Reading binder mutants against an Enterococcus ArsC/Spx/MgsR family protein

The target is an ArsC/Spx/MgsR family protein from Enterococcus.

Target sequence: MTNILYTITSSKACTDAFNWLTENHIPFYERRICKSSPLKQREILEILRLSENGFDDLLKRSIKTIEINEKQVTIENLSTNELIKSIAKNPSILRTPILANNRKMIIGFQTSEMGVFVPKNVRRYEITKLLETS

Starting minibinder: MSEERRKAIEFVELAMKITAREIKQRFEIVELLEKMYKEAVKKFIESGGSGKARKEFEEEVAAIELNVKDQLGHAKENIELLGMAIKAMEKLLQ

The two are predicted to dock like this:
């Protein structure tokens, strides 16, 4: 089972994650994301497979719009295919580092910036409480 | 209508929106994976089906199958959650 650390250049969080894995003797392969080696569709789909909350886990919360064909488009209005292409073309919208293997994924080495995001476990817990109230 | 009830309704509405969006996204990913499967089949047929090409095909199909399985699993979880959210809303609106 191979651990893959997806990184971008000039990221302290990515450097910190790399050093942490190395210092703790955790074997991994570093997959650097850059212009000459952009994320492939297969890589993005694999990350999405491992993601508990799908794109909500992958995308930076601070980014609400993205430029497509010289126009600003709200991310929520993008098709799934357009969003995958946007991640491949502009990886700055992707939360990094990403540590993944066949079974699980961890995103970020810093605090998660949740915004108005409501994770599946929180949704399930709260809805269950509402159903159990008489 | 109490403030507690109003807040609960707003939460359930938000949860339904997020859940429905993920369901749609997961099924659209399955559609992309189906396209990738068709491309893999075409590549295998065009190669003549030799031992190396067969191994590569089998490995790609296994990866696609695993991804489809897990995407559908995520979709199933969200469909169940959406059903629960609908029941919660019915209770809140009584």
């Amino acid at each position: 089972m191979t651990n893959i650390l997806y990184t971008i250049t000039s990221s302290k969080a990515c450097t910190d994650a790399f050093n942490w894995l190395t210092e703790n003797h955790i074997p991994f392969y570093e997959r650097r994301i850059c212009k000459s080696s952009p994320l492939k569709q297969r890589e993005i789909l694999e990350i999405l497979r491992l993601s508990e909350n799908g794109f909500d886990d992958l995308l930076k919360r601070s980014i609400k719009t993205i430029e497509i064909n010289e126009k600003q488009v709200t991310i929520e209005n993008l098709s799934t295919n357009e969003l995958i292409k946007s991640i491949a073309k502009n990886p700055s919208i992707l939360r990094t580092p990403i540590l993944a293997n066949n079974r699980k994924m961890i995103i970020g080495f810093q605090t998660s910036e949740m915004g108005v995001f409501v994770p599946k476990n929180v949704r399930r817990y709260e809805i269950t409480k509402l159903l159990e109230t008489s | 209508m109490s403030e507690e009830r109003r807040k609960a309704i707003e939460f359930v509405e938000l949860a339904m929106k997020i859940t429905a969006r993920e369901i749609k996204q997961r099924f659209e990913i399955v559609e992309l994976l189906e396209k990738m499967y068709k491309e893999a089949v075409k590549k295998f047929i065009e190669s003549g089906g030799s031992g190396k090409a067969r191994k590569e095909f089998e490995e790609e199909v296994a990866a696609i199958e695993l991804n489809v399985k897990d995407q559908l699993g995520h979709a199933k979880e969200n469909i169940e959650l959406l059903g629960m959210a609908i029941k919660a809303m019915e209770k809140l609106l009584q």

Nothing here is measured: the structures and binding effects alike are computed predictions.

1. Q: In the starting binder, our first baseline, Met36 packs against target Arg42 and Leu45, while Asn67 hydrogen-bonds to the Leu45 backbone and leans on Arg49. Is the predicted effect of p.Met36Gly with p.Asn67Ala enhancing, neutral or detrimental? A: Detrimental. The model cannot place this mutant reliably, perhaps because both swaps remove atoms that covered Leu45.

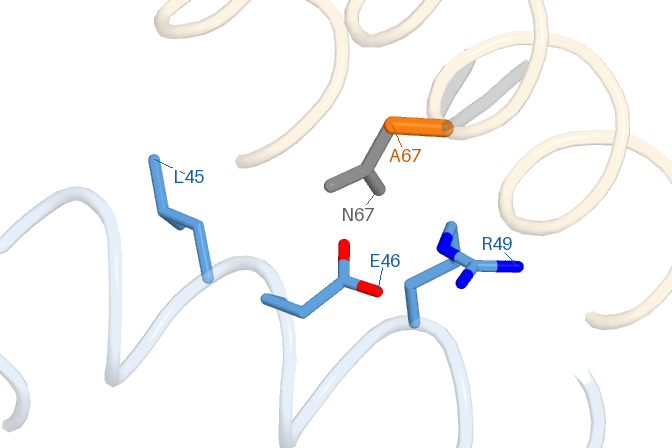
Binder p.Asn67Ala near target Leu45, Glu46 and Arg49, with the old side chain gray, the new one orange and target residues blue. Each close-up shows one of several predicted models, with close polar atoms joined by dashes; only those that persist from model to model count as bonds in the text.

2. Q: Binder Asn67 contacts target Leu45 and Arg49; binder Met84 rests on Ile127, Thr128 and Leu131. Does predicted binding survive p.Asn67Glu with p.Met84Lys? A: No, it weakens. Docking becomes uncertain. Glutamate cannot replace asparagine as a hydrogen-bond donor, and lysine brings charge to a greasy patch; either could matter.

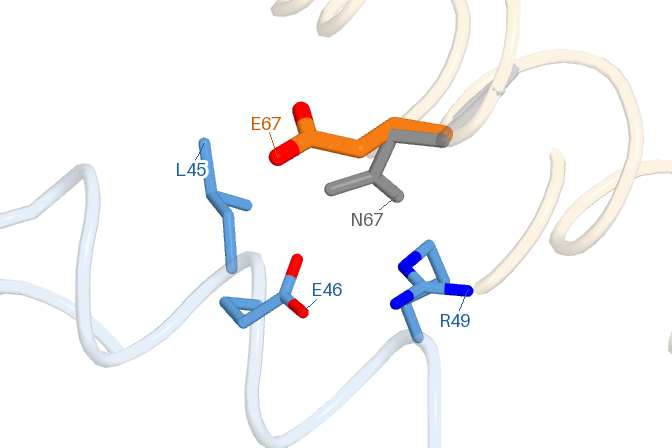
Binder p.Asn67Glu near target Leu45, Glu46 and Arg49.

3. Q: Binder His74 hydrogen-bonds to the target backbone at Arg49, and Lys91 does so at Leu130, Leu131 and Thr133. Is p.His74Gln with p.Lys91Leu favourable for modelled binding? A: Unfavourable. No dependable arrangement emerges. Leucine's side chain cannot make those bonds, though the histidine swap may share responsibility.

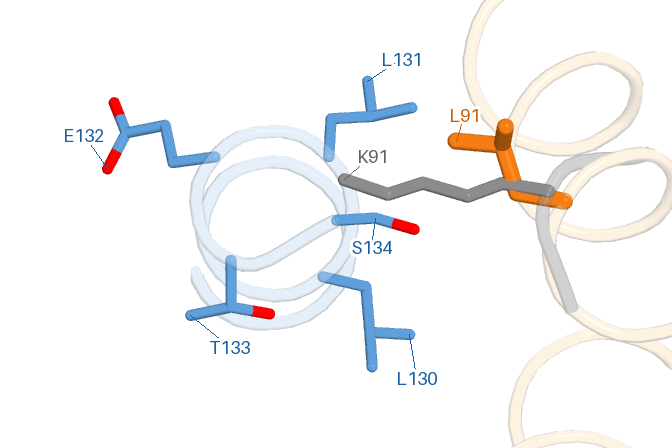
Binder p.Lys91Leu beside target Leu130 through Ser134.

4. Q: Binder Glu28 packs against and hydrogen-bonds to target Thr80, while Ala85 grazes Ile127. How does p.Glu28Asp with p.Ala85Thr change predicted binding? A: It boosts it, and both swaps enter the baseline. Their contacts stay alike, while binder Phe11 picks up Ile127. The shorter aspartate may hold Thr80 with less flexibility, but neither swap is isolated.

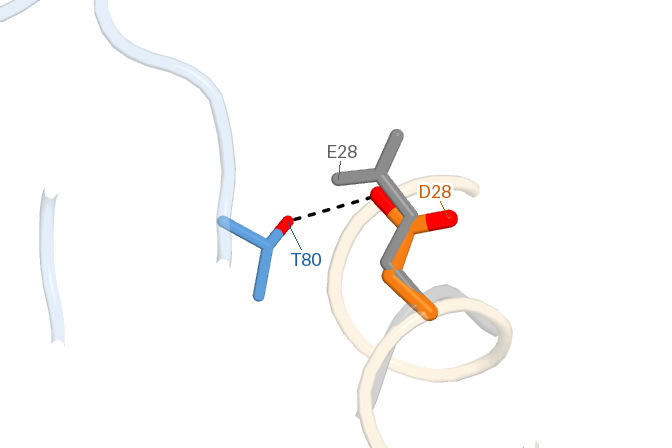
Binder p.Glu28Asp beside target Thr80.

5. Q: Binder Leu32 lies against target Gln41 and Leu45, and Leu66 against Arg49. Would p.Leu32Asp with p.Leu66Gln compromise the modelled hold? A: Yes, severely. The complex has no trustworthy geometry. Polar groups probably substitute poorly for this hydrophobic packing, and aspartate is costly to bury.

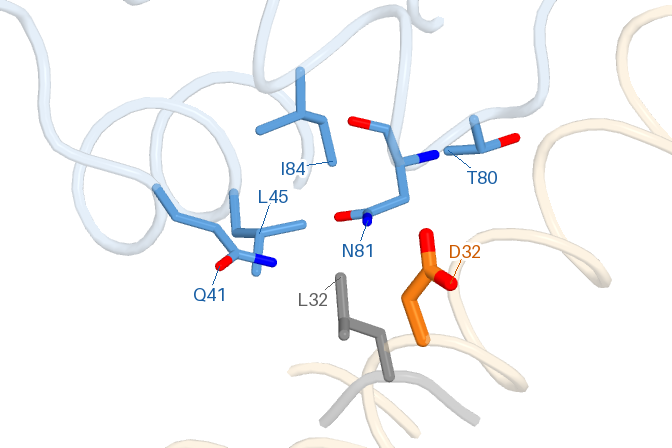
Binder p.Leu32Asp among target Gln41, Leu45, Thr80, Asn81 and Ile84.

6. Q: Binder Leu32 meets target Gln41 and Leu45; binder Leu81 meets Arg123, Arg124 and Ile127. Where is p.Leu32Lys with p.Leu81Tyr predicted to land relative to the baseline? A: Below it. Placement is again unreliable. Position 32 may dislike either charge, or the bulkier tyrosine may crowd its neighbours.

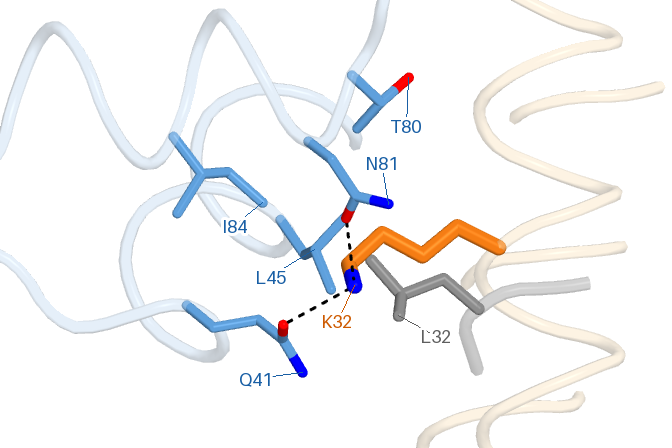
Binder p.Leu32Lys among target Gln41, Leu45, Thr80, Asn81 and Ile84.

7. Q: Binder Phe11 packs against target Val118, Glu126 and Ile127, and Glu22 forms a salt bridge with Arg123. How should we classify the effect of p.Phe11Tyr with p.Glu22Asn on computed affinity? A: Enhancing, so both are kept. Tyr11 gives up Ile127, and Asn22 only brushes Asn53 and Gly54. Binder Arg26 gains a hydrogen bond to the Glu52 backbone, which may outweigh the lost salt bridge.

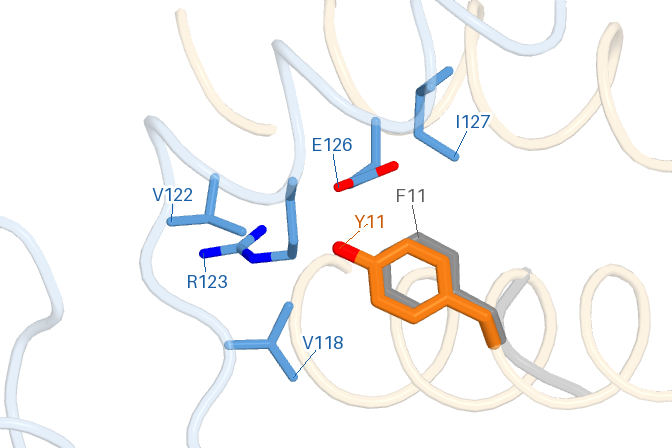
Binder p.Phe11Tyr near target Val118, Arg123, Glu126 and Ile127.

8. Q: Binder Asn22 skims target Asn53 and Gly54, while Asn67 bonds to the Leu45 backbone and leans on Arg49. Does modelled binding come through p.Asn22Gln with p.Asn67Glu intact? A: No, it weakens. Gln22 hydrogen-bonds to Asn53, Asp56 and Arg123, but Glu67 loses the backbone bond and sits near target Glu46. Repulsion between the acids may outweigh the gains.

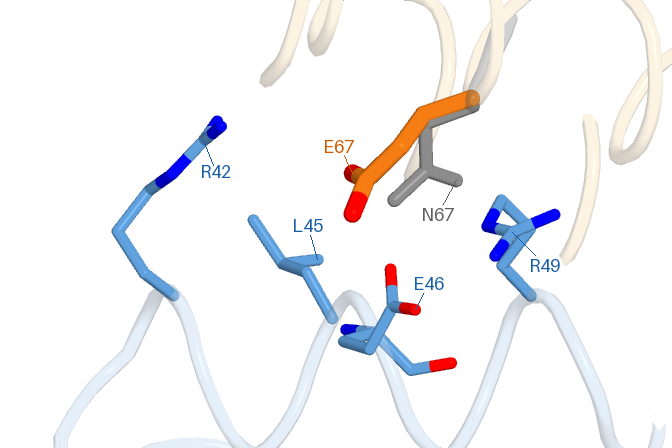
Binder p.Asn67Glu among target Arg42, Leu45, Glu46 and Arg49.

9. Q: Binder Ile45, in the first helix, and Lys55, in the second, make no lasting target contact. Is p.Ile45Lys with p.Lys55Glu predicted to be favourable or unfavourable? A: Favourable, and both join the baseline. Neither new residue engages the target, so contacts do not explain the gain.

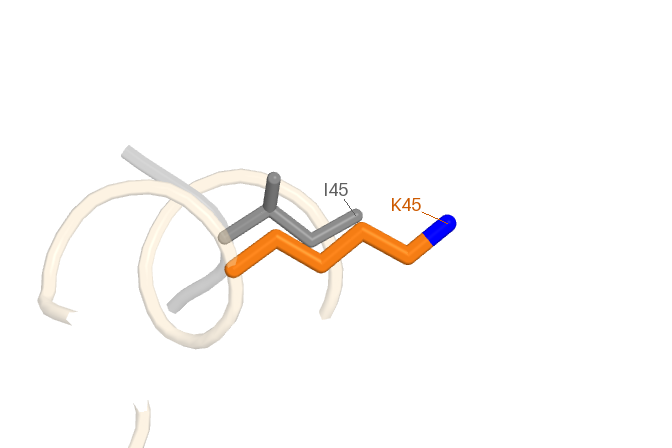
Binder p.Ile45Lys, with no target residue close enough to draw.

10. Q: Binder Gln25 rests on target Phe55, and Asn67 contacts Leu45 and Arg49. What does p.Gln25Asn with p.Asn67Trp do to computed binding? A: It erodes it. Asn25 keeps Phe55 and hydrogen-bonds to Thr80; Trp67 covers Arg42, Leu45 and Arg49 and bonds to Glu46. Binder Ile29 loses Leu45, however, so the new contacts may come at the expense of neighbouring fit.

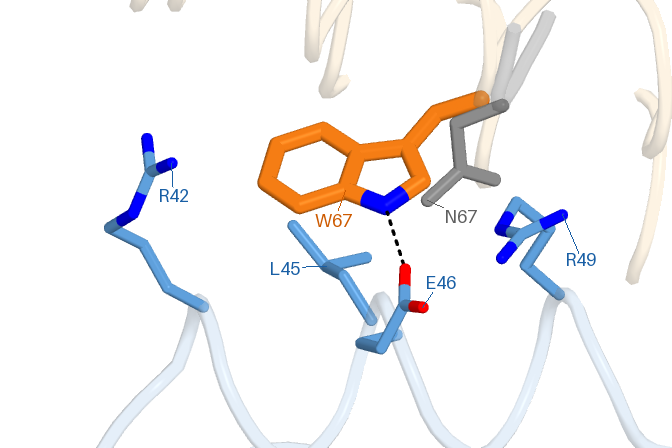
Binder p.Asn67Trp among target Arg42, Leu45, Glu46 and Arg49.

11. Q: Binder Tyr11 now packs against target Val118, Glu126 and Ile127, and Asp28 bonds to Thr80. Would p.Tyr11Phe with p.Asp28Glu loosen the predicted hold? A: Yes, greatly. Both restored residues keep those partners and binder Lys91 gains backbone bonds, while Ile29 loses Leu45. These modest differences hardly explain the drop, but the tyrosine, the aspartate or both appear valuable.

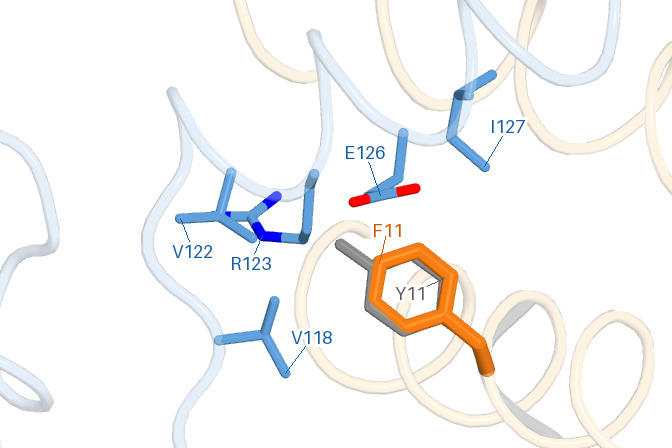
Binder p.Tyr11Phe near target Val118, Arg123, Glu126 and Ile127.

12. Q: Binder Asn67 contacts target Leu45 and Arg49, while Met84 lies on Ile127, Thr128 and Leu131. Where does the model put p.Asn67Trp with p.Met84Glu against the baseline? A: Above it, and both are adopted. Trp67 again spans Arg42, Leu45 and Arg49 and bonds to Glu46. Glu84 has no steady partner, binder Tyr11 and Ile18 leave Val118, and Thr19 releases Arg123. The broad indole ring plausibly compensates, though mutant 10 shows that its companion swap matters.

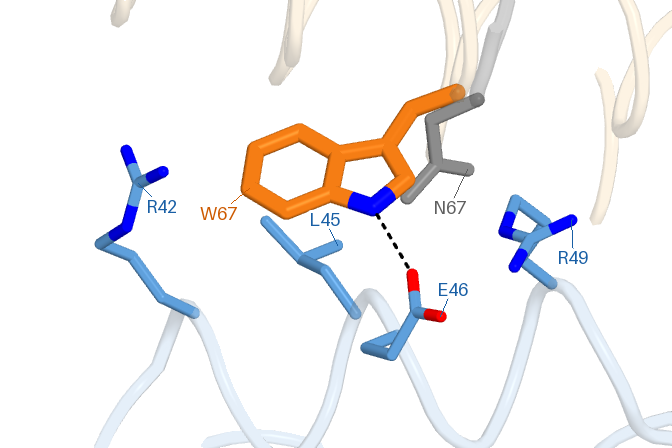
Binder p.Asn67Trp with target Arg42, Leu45, Glu46 and Arg49.

13. Q: Binder Asp28 bonds to target Thr80, and Leu33 just reaches Leu45. Is p.Asp28Glu with p.Leu33Tyr enhancing, neutral or detrimental for predicted affinity? A: Strongly detrimental. Glu28 adds a bond to the Thr80 backbone and Tyr33 packs on Leu45, but binder Met36 and Trp67 lose Leu45, and Leu66 loses Arg49. Tyrosine may displace useful packing, although Glu28 also features in the steep fall of mutant 11.

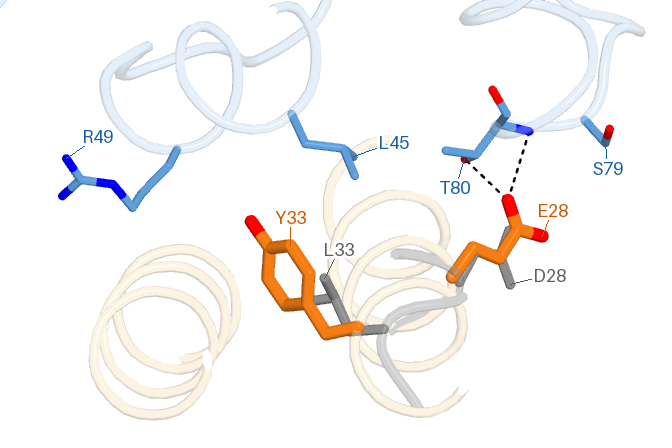
Binder p.Asp28Glu and p.Leu33Tyr near target Leu45, Arg49, Ser79 and Thr80.

14. Q: Binder Leu32 now lightly touches target Gln41, Leu45, Asn81 and Ile84. Does expected binding survive p.Leu32Phe intact? A: No, it weakens, even though Phe32 packs against Gln41 and Leu45 and binder Leu33 gains Leu45. With only one swap, the cost belongs to phenylalanine. This site probably wants leucine's shape as well as its hydrophobicity.

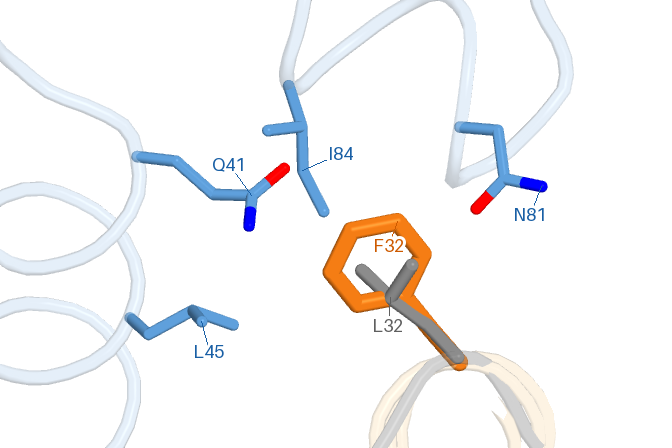
Binder p.Leu32Phe among target Gln41, Leu45, Asn81 and Ile84.

15. Q: Binder Leu32 has those same light contacts, and Ala63 grazes target Arg42. Does the prediction favour p.Leu32Tyr with p.Ala63Ser? A: No, the pair is unfavourable. Tyr32 packs widely and hydrogen-bonds to Gln41, and Ser63 bonds to Arg42. Yet the binder shifts and its Asp28 loses Thr80, suggesting that the ring fits only by disturbing the interface.

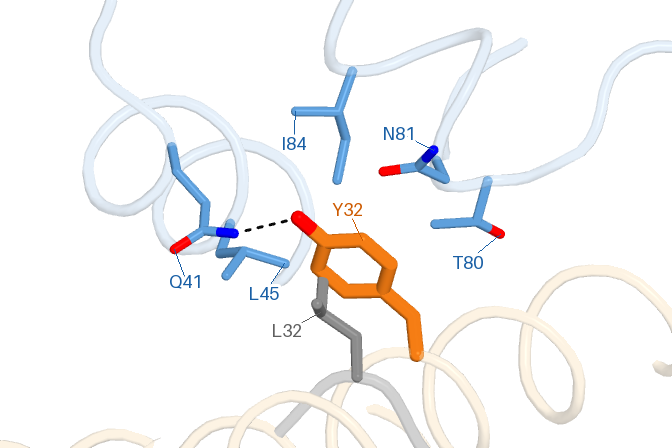
Binder p.Leu32Tyr among target Gln41, Leu45, Thr80, Asn81 and Ile84.

16. Q: Binder Gln25 packs against target Phe55, and Asp28 holds Thr80. How does p.Gln25Ser with p.Asp28Trp alter modelled binding? A: It erodes it sharply, leaving no reliable docking. Serine may be too short to cover Phe55, and tryptophan too bulky for a site that suits a small acid.

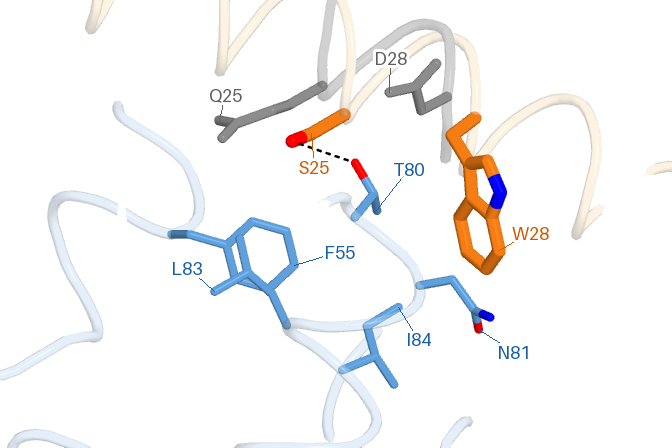
Binder p.Gln25Ser and p.Asp28Trp near target Phe55, Thr80, Asn81, Leu83 and Ile84.

17. Q: Binder Thr85, in the second helix, has no persistent target contact. Would p.Thr85Leu compromise the computed hold? A: Unlikely; the hold is predicted to tighten, and this becomes the baseline. Leu85 packs against target Ile127. The lone swap earns the credit, probably through longer hydrophobic reach and leucine's greater liking for helices.

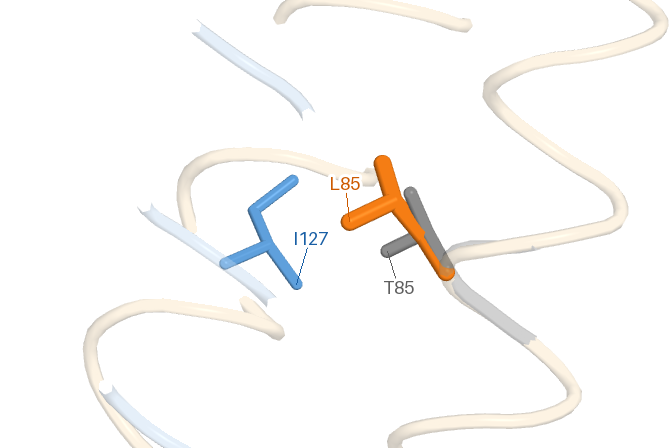
Binder p.Thr85Leu beside target Ile127, with the old binder laid onto the new pose.

18. Q: Binder Arg26 hydrogen-bonds to the target backbone at Leu48, Ser51 and Glu52. Where is p.Arg26Leu expected to land relative to the baseline? A: Far below it. Leu26 finds no stable partner, and a new bond from binder His74 to the Ser51 backbone does not compensate. Arginine probably anchors this helix end and loop by donating to their carbonyls, which leucine's side chain cannot do.

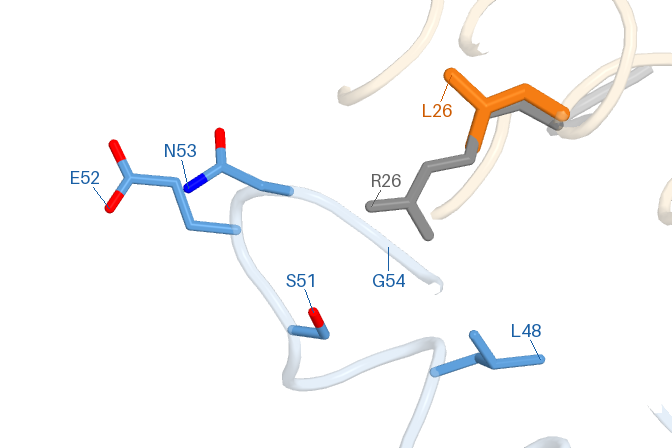
Binder p.Arg26Leu near target Leu48, Ser51, Glu52, Asn53 and Gly54.

The best design is mutant 17, predicted to bind far better than the start and with a confidently modelled interface. It carries p.Phe11Tyr, p.Glu22Asn, p.Glu28Asp, p.Ile45Lys, p.Lys55Glu, p.Asn67Trp, p.Met84Glu and p.Ala85Leu.

Final binder: MSEERRKAIEYVELAMKITARNIKQRFDIVELLEKMYKEAVKKFKESGGSGKAREEFEEEVAAIELWVKDQLGHAKENIELLGELIKAMEKLLQ

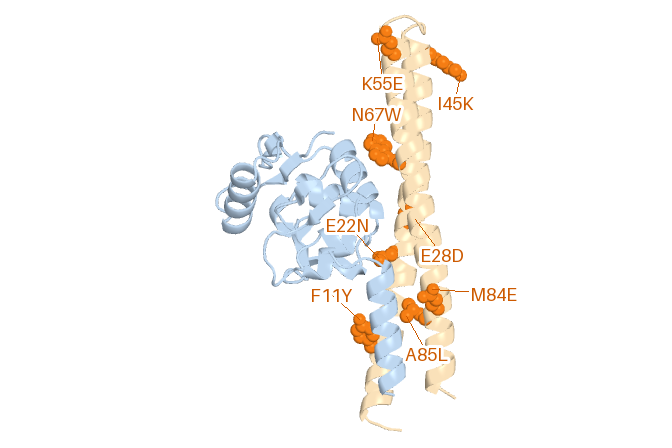
The final complex, with the target pale blue, the binder pale orange and side chains that differ from the start as orange spheres.

What does this target want? The predictions most directly favour arginine at binder position 26, bonding to the backbone around target Leu48 to Glu52, and leucine at 85, against target Ile127. They also favour leucine at 32, where neither charged nor aromatic replacements prosper.

Paired swaps give less certain support to aspartate at binder position 28 for target Thr80, glutamine at 25 for Phe55, and tryptophan at 67. That ring joins binder Met36 and Leu66 in covering target Leu45 and Arg49. Around this packing, the final model pairs opposite charges: binder Glu60 and Asp70 meet target Arg42 and Arg49, binder Glu77 and Glu84 meet Lys120 and Arg124, and binder Lys17 and Arg21 meet Glu76, with Arg21 also reaching Asp56.

The predictions argue against removing the arginine at binder position 26, lengthening the side chain at 28, crowding 32 or 33 with rings, or putting an acid at 67 beside target Glu46. They favour a new contact only when the surrounding fit can accommodate it.